The target here is a DUF5615 domain-containing protein from Bacteroidota, and the binder is a nanobody, a small single-domain antibody that reaches its target mainly through three loops. The site poses a mixed chemical problem. Greasy side chains, including an aromatic ring, sit on a helix among positively charged lysines and an arginine, with a negatively charged aspartate close by. A binder has to cover the greasy part without stranding polar groups, and has to place its own charges with care. Everything below, shapes and verdicts alike, is computed rather than measured.

Target sequence: MKILLDENLPVKLKFNLTEFDTYTVRDMSWNSYKNGALLKAAVENEFICFITSDKNIQFQHKLSELNLSFIILNIKLLKWEYIEPLVEKLKETIKTAEIGKIYSIHN

Starting nanobody sequence: QVQLVESGGGLVQAGGSLRLSCAASGFTYPIDFMAWYRQAPGKEREWVAAILMEDGETKYADSVKGRFTISRDNAKNTVYLQMNSLKPEDTAVYYCYVYSRTEYWGQGTQVTVSA

Computed backbone of the complex, before any changes:
């Protein structure tokens, strides 16, 4: 399962997702891409899931038309202590996520 | 120059033990975590274990939990994989992995477990 993590997510999240084939936007050198270009690149490079804390992504594009699943981490601050409690639910969601669907994960 | 030097592979009978080592050198940035992956012939490379260098937190694939132990020596930037109760299905090339701003892969060491 090839998973793309949005740029600003902490390295500890990548560490906790090592059981998946997990890359960051920076790993791919896509950190200057705007969201439309980023999602196109993800589909073209056979990513199946995009994980972000950016709640606005769902309003910028018709996500149901992309060959990706989307997981939004619904957190107030981009800090590990707010992400850590979500990790088990995140892993379960990754395993069951459907292409073209949006999942929001919150505490 | 970045170098990953793996050692400790070999031939062992089922039920036996091996200890793999990976020494990392030449990194300009801190190492975030190190891991072991393995690849059997005709199969996809799979993750085995990982260790966070900051605090020693470990993660294991379900197939190796209770049998394998990953550990580290931060002074030497070295990671170890103690493999106990080895099974024929553990036969693979084992690769050291380092994440430090990007990923780095070792050349691999062969582990063969005979029935």
């Amino acid at each position: 399962m090839k998973i793309l993590l949005d740029e600003n997510l902490p390295v500890k999240l990548k560490f906790n997702l090592t059981e998946f084939d997990t890359y960051t936007v920076r790993d791919m050198s896509w950190n200057s891409y705007k969201n439309g270009a980023l999602l196109k690149a993800a589909v073209e490079n056979e990513f199946i899931c995009f994980i972000t804390s950016d709640k606005n992504i769902q309003f910028q594009h018709k996500l149901s038309e992309l060959n990706l699943s989307f997981i939004i981490l619904n957190i107030k601050l981009l800090k590990w202590e707010y992400i850590e409690p979500l990790v088990e639910k995140l892993k379960e969601t990754i395993k069951t996520a459907e292409i073209g669907k949006i999942y929001s994960i919150h505490n | 120059q970045v170098q990953l030097v793996e050692s400790g592979g070999g031939l062992v009978q089922a039920g036996g033990s091996l200890r793999l080592s990976c020494a990392a050198s030449g990194f300009t940035y801190p190492i975030d975590f190190m891991a072991w992956y393995r690849q059997a012939p005709g199969k996809e490379r799979e993750w085995v274990a990982a260790i966070l260098m900051e605090d020693g937190e470990t993660k294991y694939a379900d197939s190796v939990k209770g049998r394998f132990t990953i550990s580290r020596d931060n002074a030497k930037n070295t990671v170890y994989l103690q493999m106990n109760s080895l099974k024929p299905e553990d036969t693979a090339v084992y690769y050291c992995y380092v994440y430090s701003r990007t990923e780095y892969w070792g050349q691999g060491t062969q582990v063969t477990v005979s029935a």

Residues are numbered sequentially along each chain, not by an antibody scheme. In the starting model, the binder's Phe33 in the first loop covers the target's Val11, Lys14, Phe15 and Thr18. Second-loop residues gather around the target's Phe15, and the third loop reaches toward its Asp27.

Would Tyr99 to Phe, together with Glu103 to Gln, be a step backward for this binder? Both positions are in the third loop. Tyr99 lies against the target's Val11, Lys14 and Asp27 and hydrogen-bonds to Asp27. Glu103 makes only slight contact with the target's Tyr23.

Result: No, a step forward in predicted binding, and both replacements are carried forward. Phe99 keeps Val11 and Lys14 and gains Thr24, while giving up the bond to Asp27. Gln103 now rests on the target's Tyr23 and Asp27, and its backbone hydrogen-bonds to Asp27. Elsewhere, the binder's Glu54 loses a salt bridge with the target's Lys12. One plausible reason for the gain is that removing Glu103's negative charge eases repulsion from Asp27, but the two replacements arrive together and cannot be credited separately.

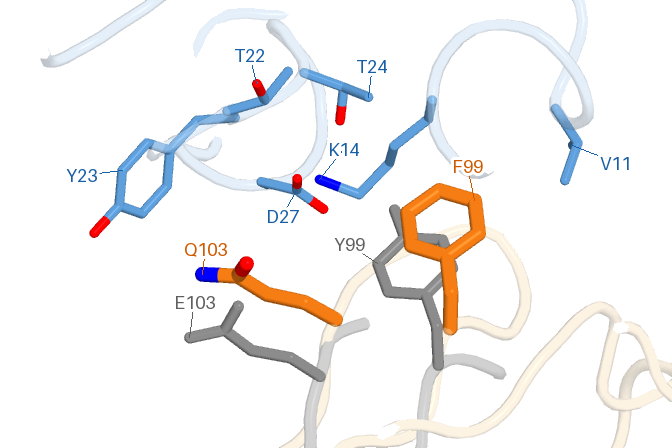
Tyr99 to Phe and Glu103 to Gln, with the old side chains in gray, the new ones in orange, and the target's Val11, Lys14, Thr22, Tyr23, Thr24 and Asp27 in blue. In every panel, a dashed line is a polar contact in that particular model; a bond that most other predictions lack is treated as absent in the text.

Does Phe33 to Tyr improve complementarity at the interface with the target? Phe33 is the first loop's main contact, lying over the target's Val11, Lys14, Phe15 and Thr18. The replacement keeps the ring and adds a hydroxyl group.

Result: No, binding is predicted to worsen, so Phe33 stays. Tyr33 touches the same four target residues, and the binder's Leu52 even gains contact with Lys12, so the contacts do not explain the loss. Perhaps the added polar group is poorly suited to greasy surroundings, since it finds no hydrogen bond to the target.

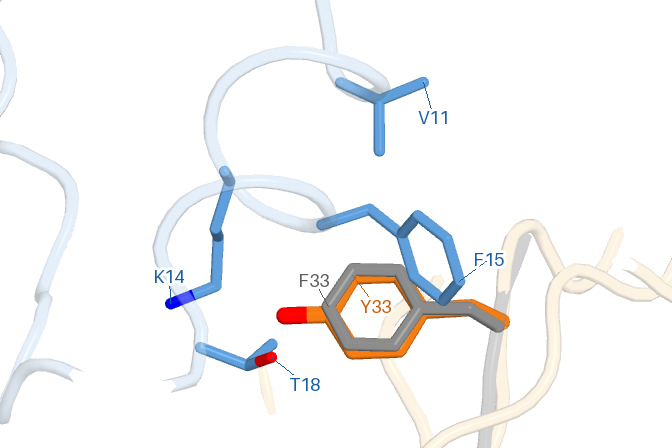
Phe33 to Tyr, shown with the target's Val11, Lys14, Phe15 and Thr18.

Could Glu57 to Ile with Lys59 to Val weaken the interaction with the target? Both residues are in the second loop. Glu57 rests on the target's Phe15. Lys59 covers Phe15 and Asn16, hydrogen-bonds to Asn16, and sits near the target's Lys91, a like charge.

Result: Yes, it likely weakens it, and by a large margin; neither replacement is kept. The variant cannot be placed on the target with confidence, so its new contacts cannot be described. Valine cannot make the side-chain hydrogen bond that lysine made, which may contribute, though the pair does not show which replacement does the harm.

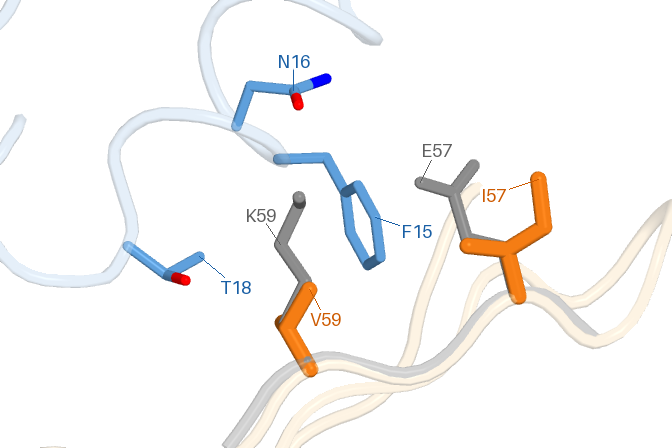
Glu57 to Ile and Lys59 to Val, shown with the target's Phe15, Asn16 and Thr18.

Relative to the running best, is the Thr102 to Ser variant a tighter or a looser binder of the target? Thr102, in the third loop, lies against the target's Arg26 and hydrogen-bonds to its Asp27. Serine keeps the hydroxyl but drops a methyl group.

Result: Looser, by prediction, and Thr102 stays. Ser102 has only faint contact with Arg26 and Asp27, and the hydrogen bond is gone. Phe99 also loses its contact with the target's Thr24. The likely reason is size: without the methyl group, there is less side chain to fill the space.

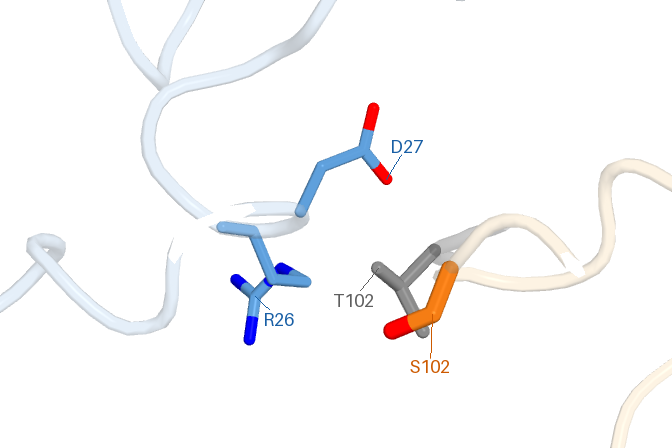
Thr102 to Ser, shown with the target's Arg26 and Asp27.

What happens to binding in the variant that combines Glu57 to Leu with Thr102 to Ile? Glu57 still rests on the target's Phe15, and Thr102 still touches Arg26 and bonds to Asp27. Both replacements trade a polar side chain for a greasy one.

Result: It likely goes up, and both replacements join the running best. Leu57 stays on Phe15. Ile102 covers both Arg26 and Asp27, though it can no longer hydrogen-bond through its side chain. Nearby, Glu54 recovers its salt bridge with the target's Lys12, and Gln103 gains a hydrogen bond to Lys14, while Tyr97 loses one to that same lysine. Broader nonpolar contact may explain the gain, but this variant does not say which replacement matters more.

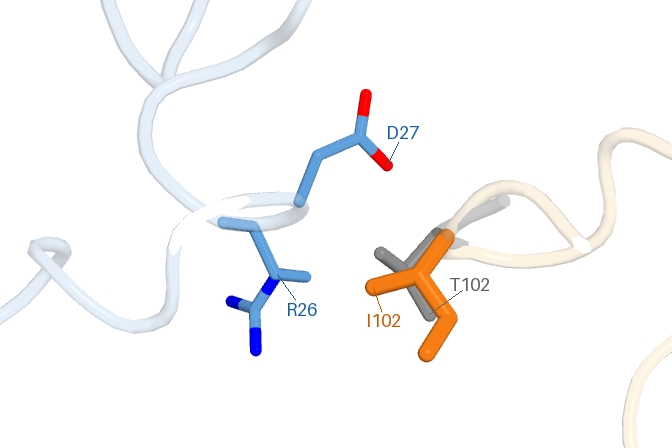
Thr102 to Ile, shown with the target's Arg26 and Asp27.

Would Phe33 to Asp with Arg101 to Glu be a step backward for this binder? Phe33 covers the target's Val11, Lys14, Phe15 and Thr18. Arg101, in the third loop, lies against the target's Arg26 despite their matching charges.

Result: Yes, predicted binding worsens greatly, and neither replacement is kept. The binder settles in a different place on the target. There, Asp33 hydrogen-bonds to Gln58 and touches Phe59, while Glu101 forms a salt bridge with Lys89. A likely factor is that a small charged group cannot stand in for an aromatic ring on a greasy patch, but the effect of Glu101 is not separated.

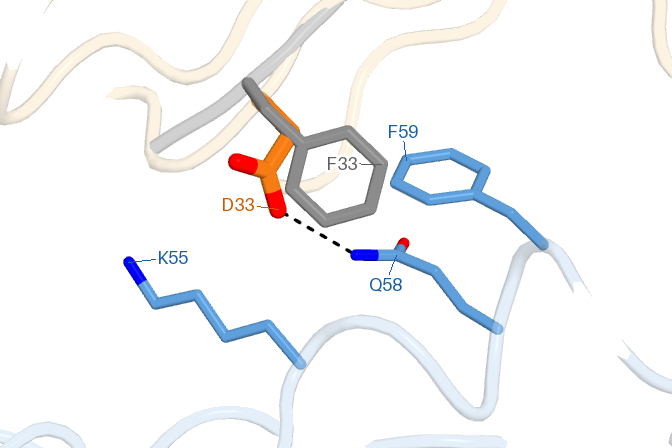
Phe33 to Asp, with the old binder laid onto the new pose and the target's Lys55, Gln58 and Phe59 drawn.

Does Ala50 to Val plus Phe99 to Leu improve complementarity at the interface with the target? Ala50, in the second loop, touches the target's Phe15. Phe99 covers Val11, Lys14 and Thr24.

Result: No, binding is predicted to worsen by a large margin, and the running best stands. Val50 actually adds contact with the target's Thr18, while Leu99 loses Thr24. Tyr97 regains a hydrogen bond to Lys14, but this does not rescue the variant. Losing the aromatic ring at 99 is a reasonable suspect, not yet a proven one.

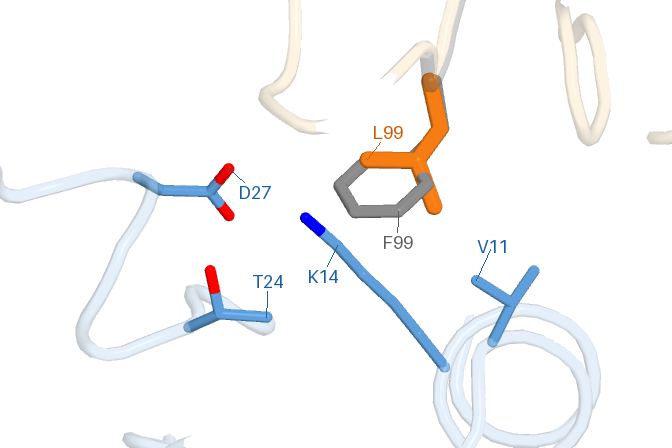
Phe99 to Leu, shown with the target's Val11, Lys14, Thr24 and Asp27.

Could Ala50 to Thr with Phe99 to Tyr weaken the interaction with the target? Ala50 and Phe99 have the same partners as before: Phe15 for the first, and Val11, Lys14 and Thr24 for the second. Each replacement adds a hydroxyl group.

Result: Yes, it likely weakens it, and severely; neither replacement is kept. Thr50 stays on Phe15 and gains a hydrogen bond to the target's Thr18. Tyr99 keeps Val11 and Lys14 but loses Thr24, and makes no hydrogen bond. The small change in contacts hardly accounts for so large a drop. Placing extra polar groups in a mostly greasy area may be part of it.

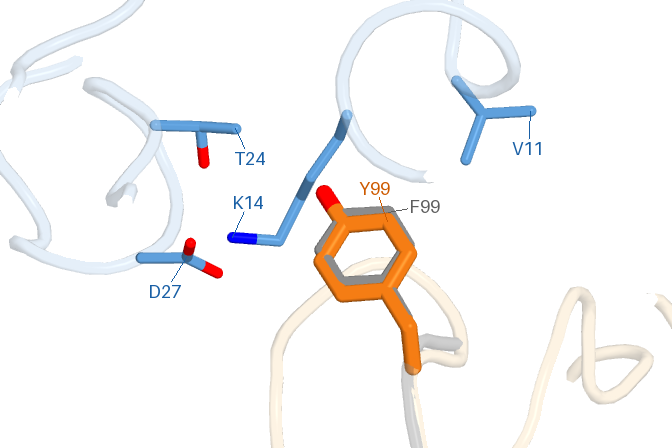
Phe99 to Tyr, shown with the target's Val11, Lys14, Thr24 and Asp27.

Relative to the running best, is the Phe99 to Leu variant a tighter or a looser binder of the target? This time the replacement stands alone, so position 99 can be judged by itself. Phe99 still covers Val11, Lys14 and Thr24.

Result: Looser, and predicted to be much looser, so Phe99 stays. Leu99 keeps Val11 and Lys14 but loses Thr24, and the binder's Phe33 loses its contact with Val11. Leucine is greasy too, so the likely shortfall is the flat, larger aromatic ring.

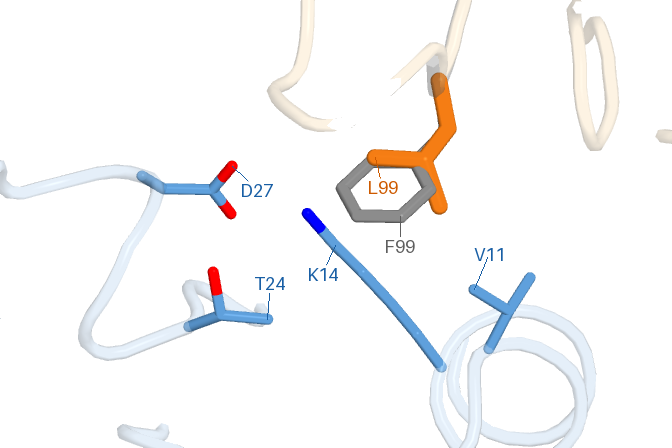
Phe99 to Leu on its own, shown with the target's Val11, Lys14, Thr24 and Asp27.

What happens to binding in the Glu54 to Asp variant? Glu54, in the second loop, forms a salt bridge with the target's Lys12. Aspartate carries the same charge on a shorter side chain.

Result: It likely stays put, and the running best keeps Glu54. Asp54 has no steady contact with the target, probably because it is too short to reach. That the prediction barely moves suggests this salt bridge contributes little.

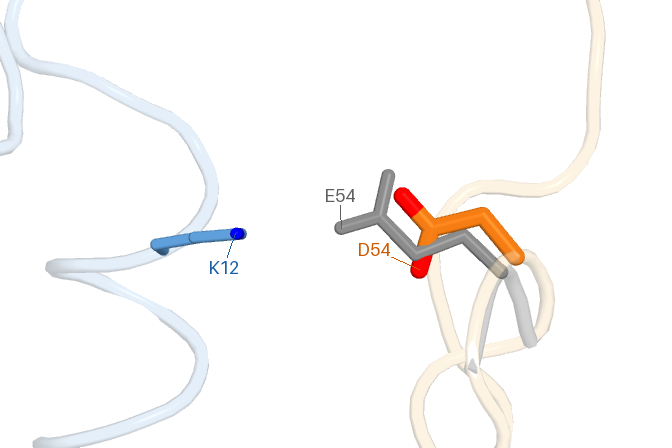
Glu54 to Asp, shown with the target's Lys12.

Would Lys59 to Arg be a step backward for this binder? In the running best, Lys59 lies on the target's Phe15 and Asn16, hydrogen-bonds to Thr18, and remains near the like-charged Lys91. Arginine keeps the positive charge and offers more hydrogen-bonding groups.

Result: No, a step forward in predicted binding, and Arg59 is carried forward. It keeps every contact lysine had and adds a hydrogen bond to the backbone of Phe15 and a salt bridge with the target's Glu19. The binder's Trp47 also gains a hydrogen bond to Thr18. The extra polar partners probably explain the gain, even with Lys91 still close.

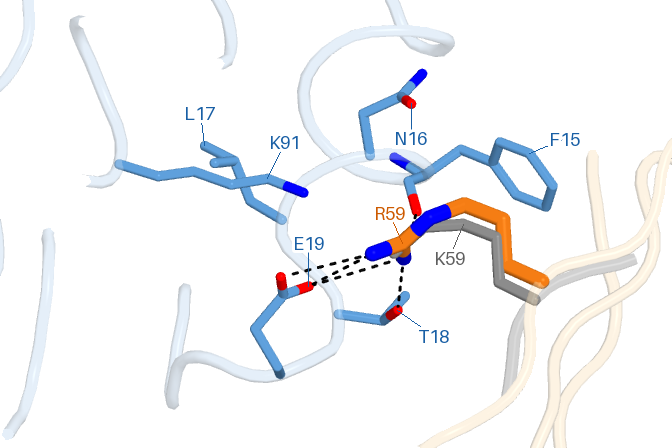
Lys59 to Arg, shown with the target's Phe15, Asn16, Leu17, Thr18, Glu19 and Lys91.

Does Leu57 to Glu improve complementarity at the interface with the target? Leu57 rests on the target's Phe15, and this replacement restores the residue the starting design had there.

Result: No, predicted binding is unchanged, and Leu57 stays. Glu57 also rests on Phe15, perhaps through the carbon part of its side chain. This hints that Ile102 supplied most of the earlier gain shared with Leu57, though the surrounding design has since changed.

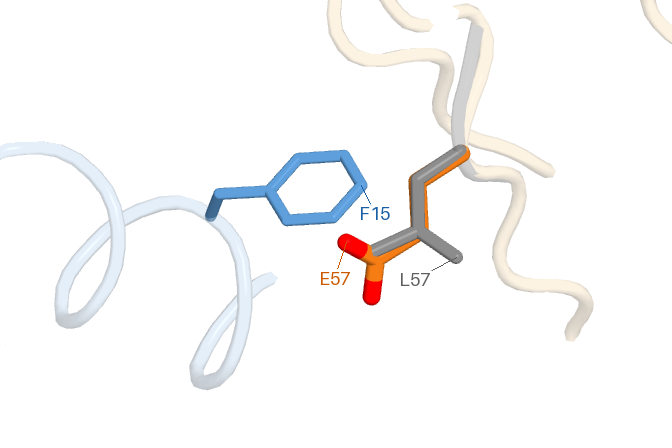
Leu57 to Glu, shown with the target's Phe15.

Could Gln103 to His weaken the interaction with the target? Gln103 hydrogen-bonds to the target's Lys14, lies against Asp27, and bonds to Asp27 through its backbone.

Result: Unlikely; predicted binding should stay similar, and Gln103 is kept. His103 loses the bond to Lys14 but gains contact with the target's Tyr23. The backbone bond to Asp27 survives, as a bond that does not depend on the side chain can, and the other changes may roughly cancel.

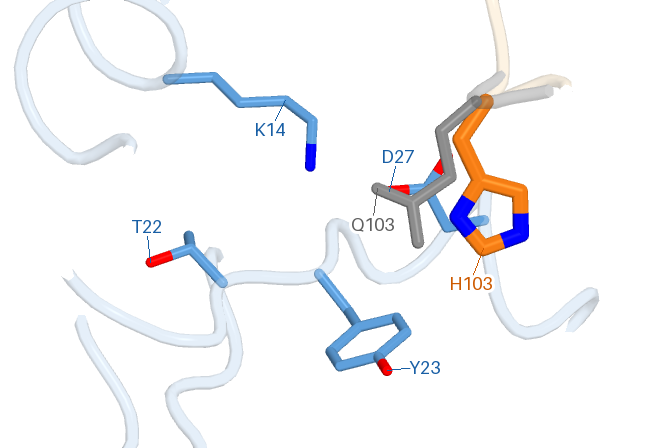
Gln103 to His, shown with the target's Lys14, Thr22, Tyr23 and Asp27.

Relative to the running best, is the variant with Phe33 to Val and Leu57 to Phe a tighter or a looser binder of the target? Phe33 covers Val11, Lys14, Phe15 and Thr18, and Leu57 rests on Phe15. In effect, an aromatic ring leaves the first loop and another enters the second.

Result: Looser, by a large predicted margin, and neither replacement is kept. No placement of this variant is trustworthy, so its contacts remain unknown. Valine is much smaller than phenylalanine and may leave the greasy patch poorly covered, but the role of Phe57 is not isolated.

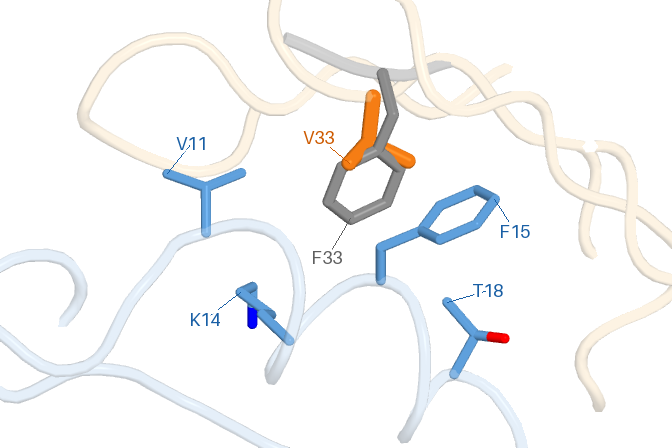
Phe33 to Val, laid onto the earlier design's pose, with the target's Val11, Lys14, Phe15 and Thr18 drawn.

What happens to binding in the variant with Phe33 to Met and Arg101 to Tyr? Phe33 has its usual four partners, and Arg101 lies against the target's Arg26. Methionine is long and greasy but has no ring.

Result: It likely goes down, and sharply, so both original residues stay. Met33 touches only Lys14 and Phe15. Tyr101 remains on Arg26 and adds a backbone hydrogen bond to it, while the binder's Asp55 forms a salt bridge with Lys12. These additions do not make up the loss. The missing ring at 33 is a likely cause, though Tyr101 may share the blame.

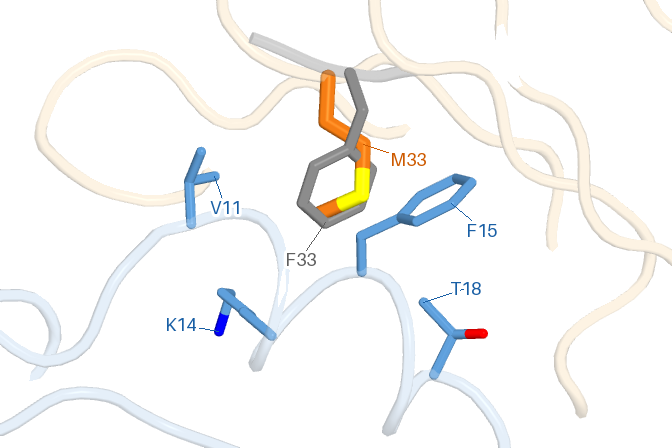
Phe33 to Met, shown with the target's Val11, Lys14, Phe15 and Thr18.

Would Phe33 to Leu be a step backward for this binder? Here position 33 changes alone, from an aromatic side chain to a smaller greasy one, with Val11, Lys14, Phe15 and Thr18 at stake.

Result: Yes, predicted binding worsens greatly, and Phe33 stays. Leu33 touches only Phe15. The binder's Tyr37 gains a hydrogen bond to the backbone of Thr18, and Asp55 a salt bridge with Lys12, yet neither compensates. Leucine probably covers too little of the patch.

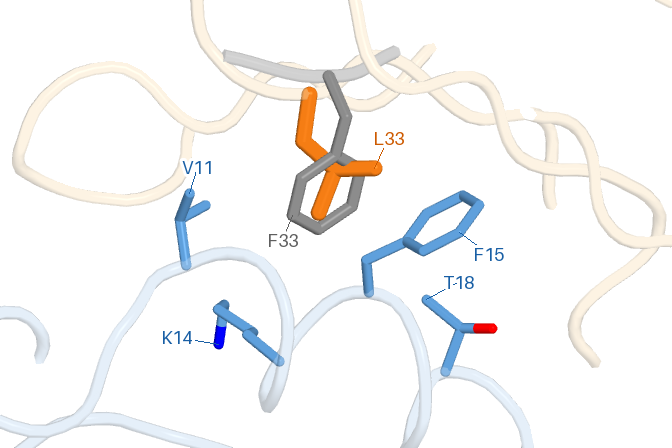
Phe33 to Leu, shown with the target's Val11, Lys14, Phe15 and Thr18.

The overall best is therefore the design that took on Arg59. It differs from the start by Tyr99 to Phe, Glu103 to Gln, Glu57 to Leu, Thr102 to Ile and Lys59 to Arg, and is predicted to bind far better than the starting nanobody.

Final nanobody sequence: QVQLVESGGGLVQAGGSLRLSCAASGFTYPIDFMAWYRQAPGKEREWVAAILMEDGLTRYADSVKGRFTISRDNAKNTVYLQMNSLKPEDTAVYYCYVFSRIQYWGQGTQVTVSA

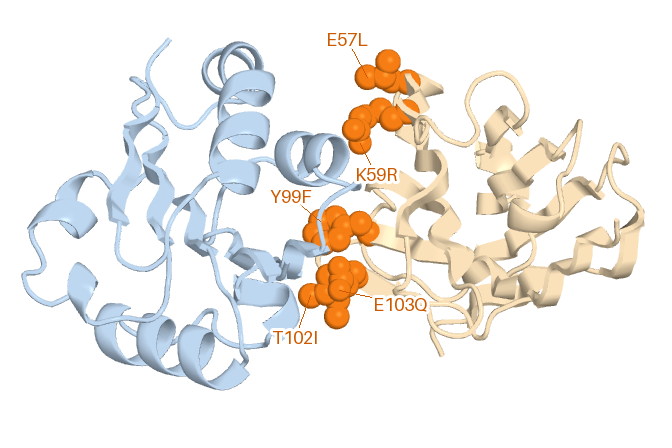
The whole final complex, with the target in pale blue, the binder in pale orange, and the side chains that differ from the start as orange spheres.

What does this target want from a binder? The predictions favor two phenylalanines above all. At position 33, Phe covers Val11, Lys14, Phe15 and Thr18; Tyr and Leu each do worse alone, and Asp, Val and Met do worse in company. At position 99, Phe is favored over Leu, which fails alone, and probably over Tyr, which was tested only alongside other changes. Position 59 suits a long, positively charged side chain able to hydrogen-bond, with Arg ahead of Lys. Position 102 wants enough bulk to cover Arg26 and Asp27: Ser falls short of Thr, and Ile looks better still, though it arrived with Leu57.

Other positions are more forgiving. Glu and Leu appear equivalent at 57, as do Gln and His at 103, and shortening Glu54 costs little. Positions 50 and 101 were changed only in combinations, so keeping Ala and Arg is the cautious choice. The predictions advise against shrinking the aromatic side chains at 33 and 99, putting a charge at 33, or expecting a new salt bridge to Lys12 to repay the loss of greasy contact.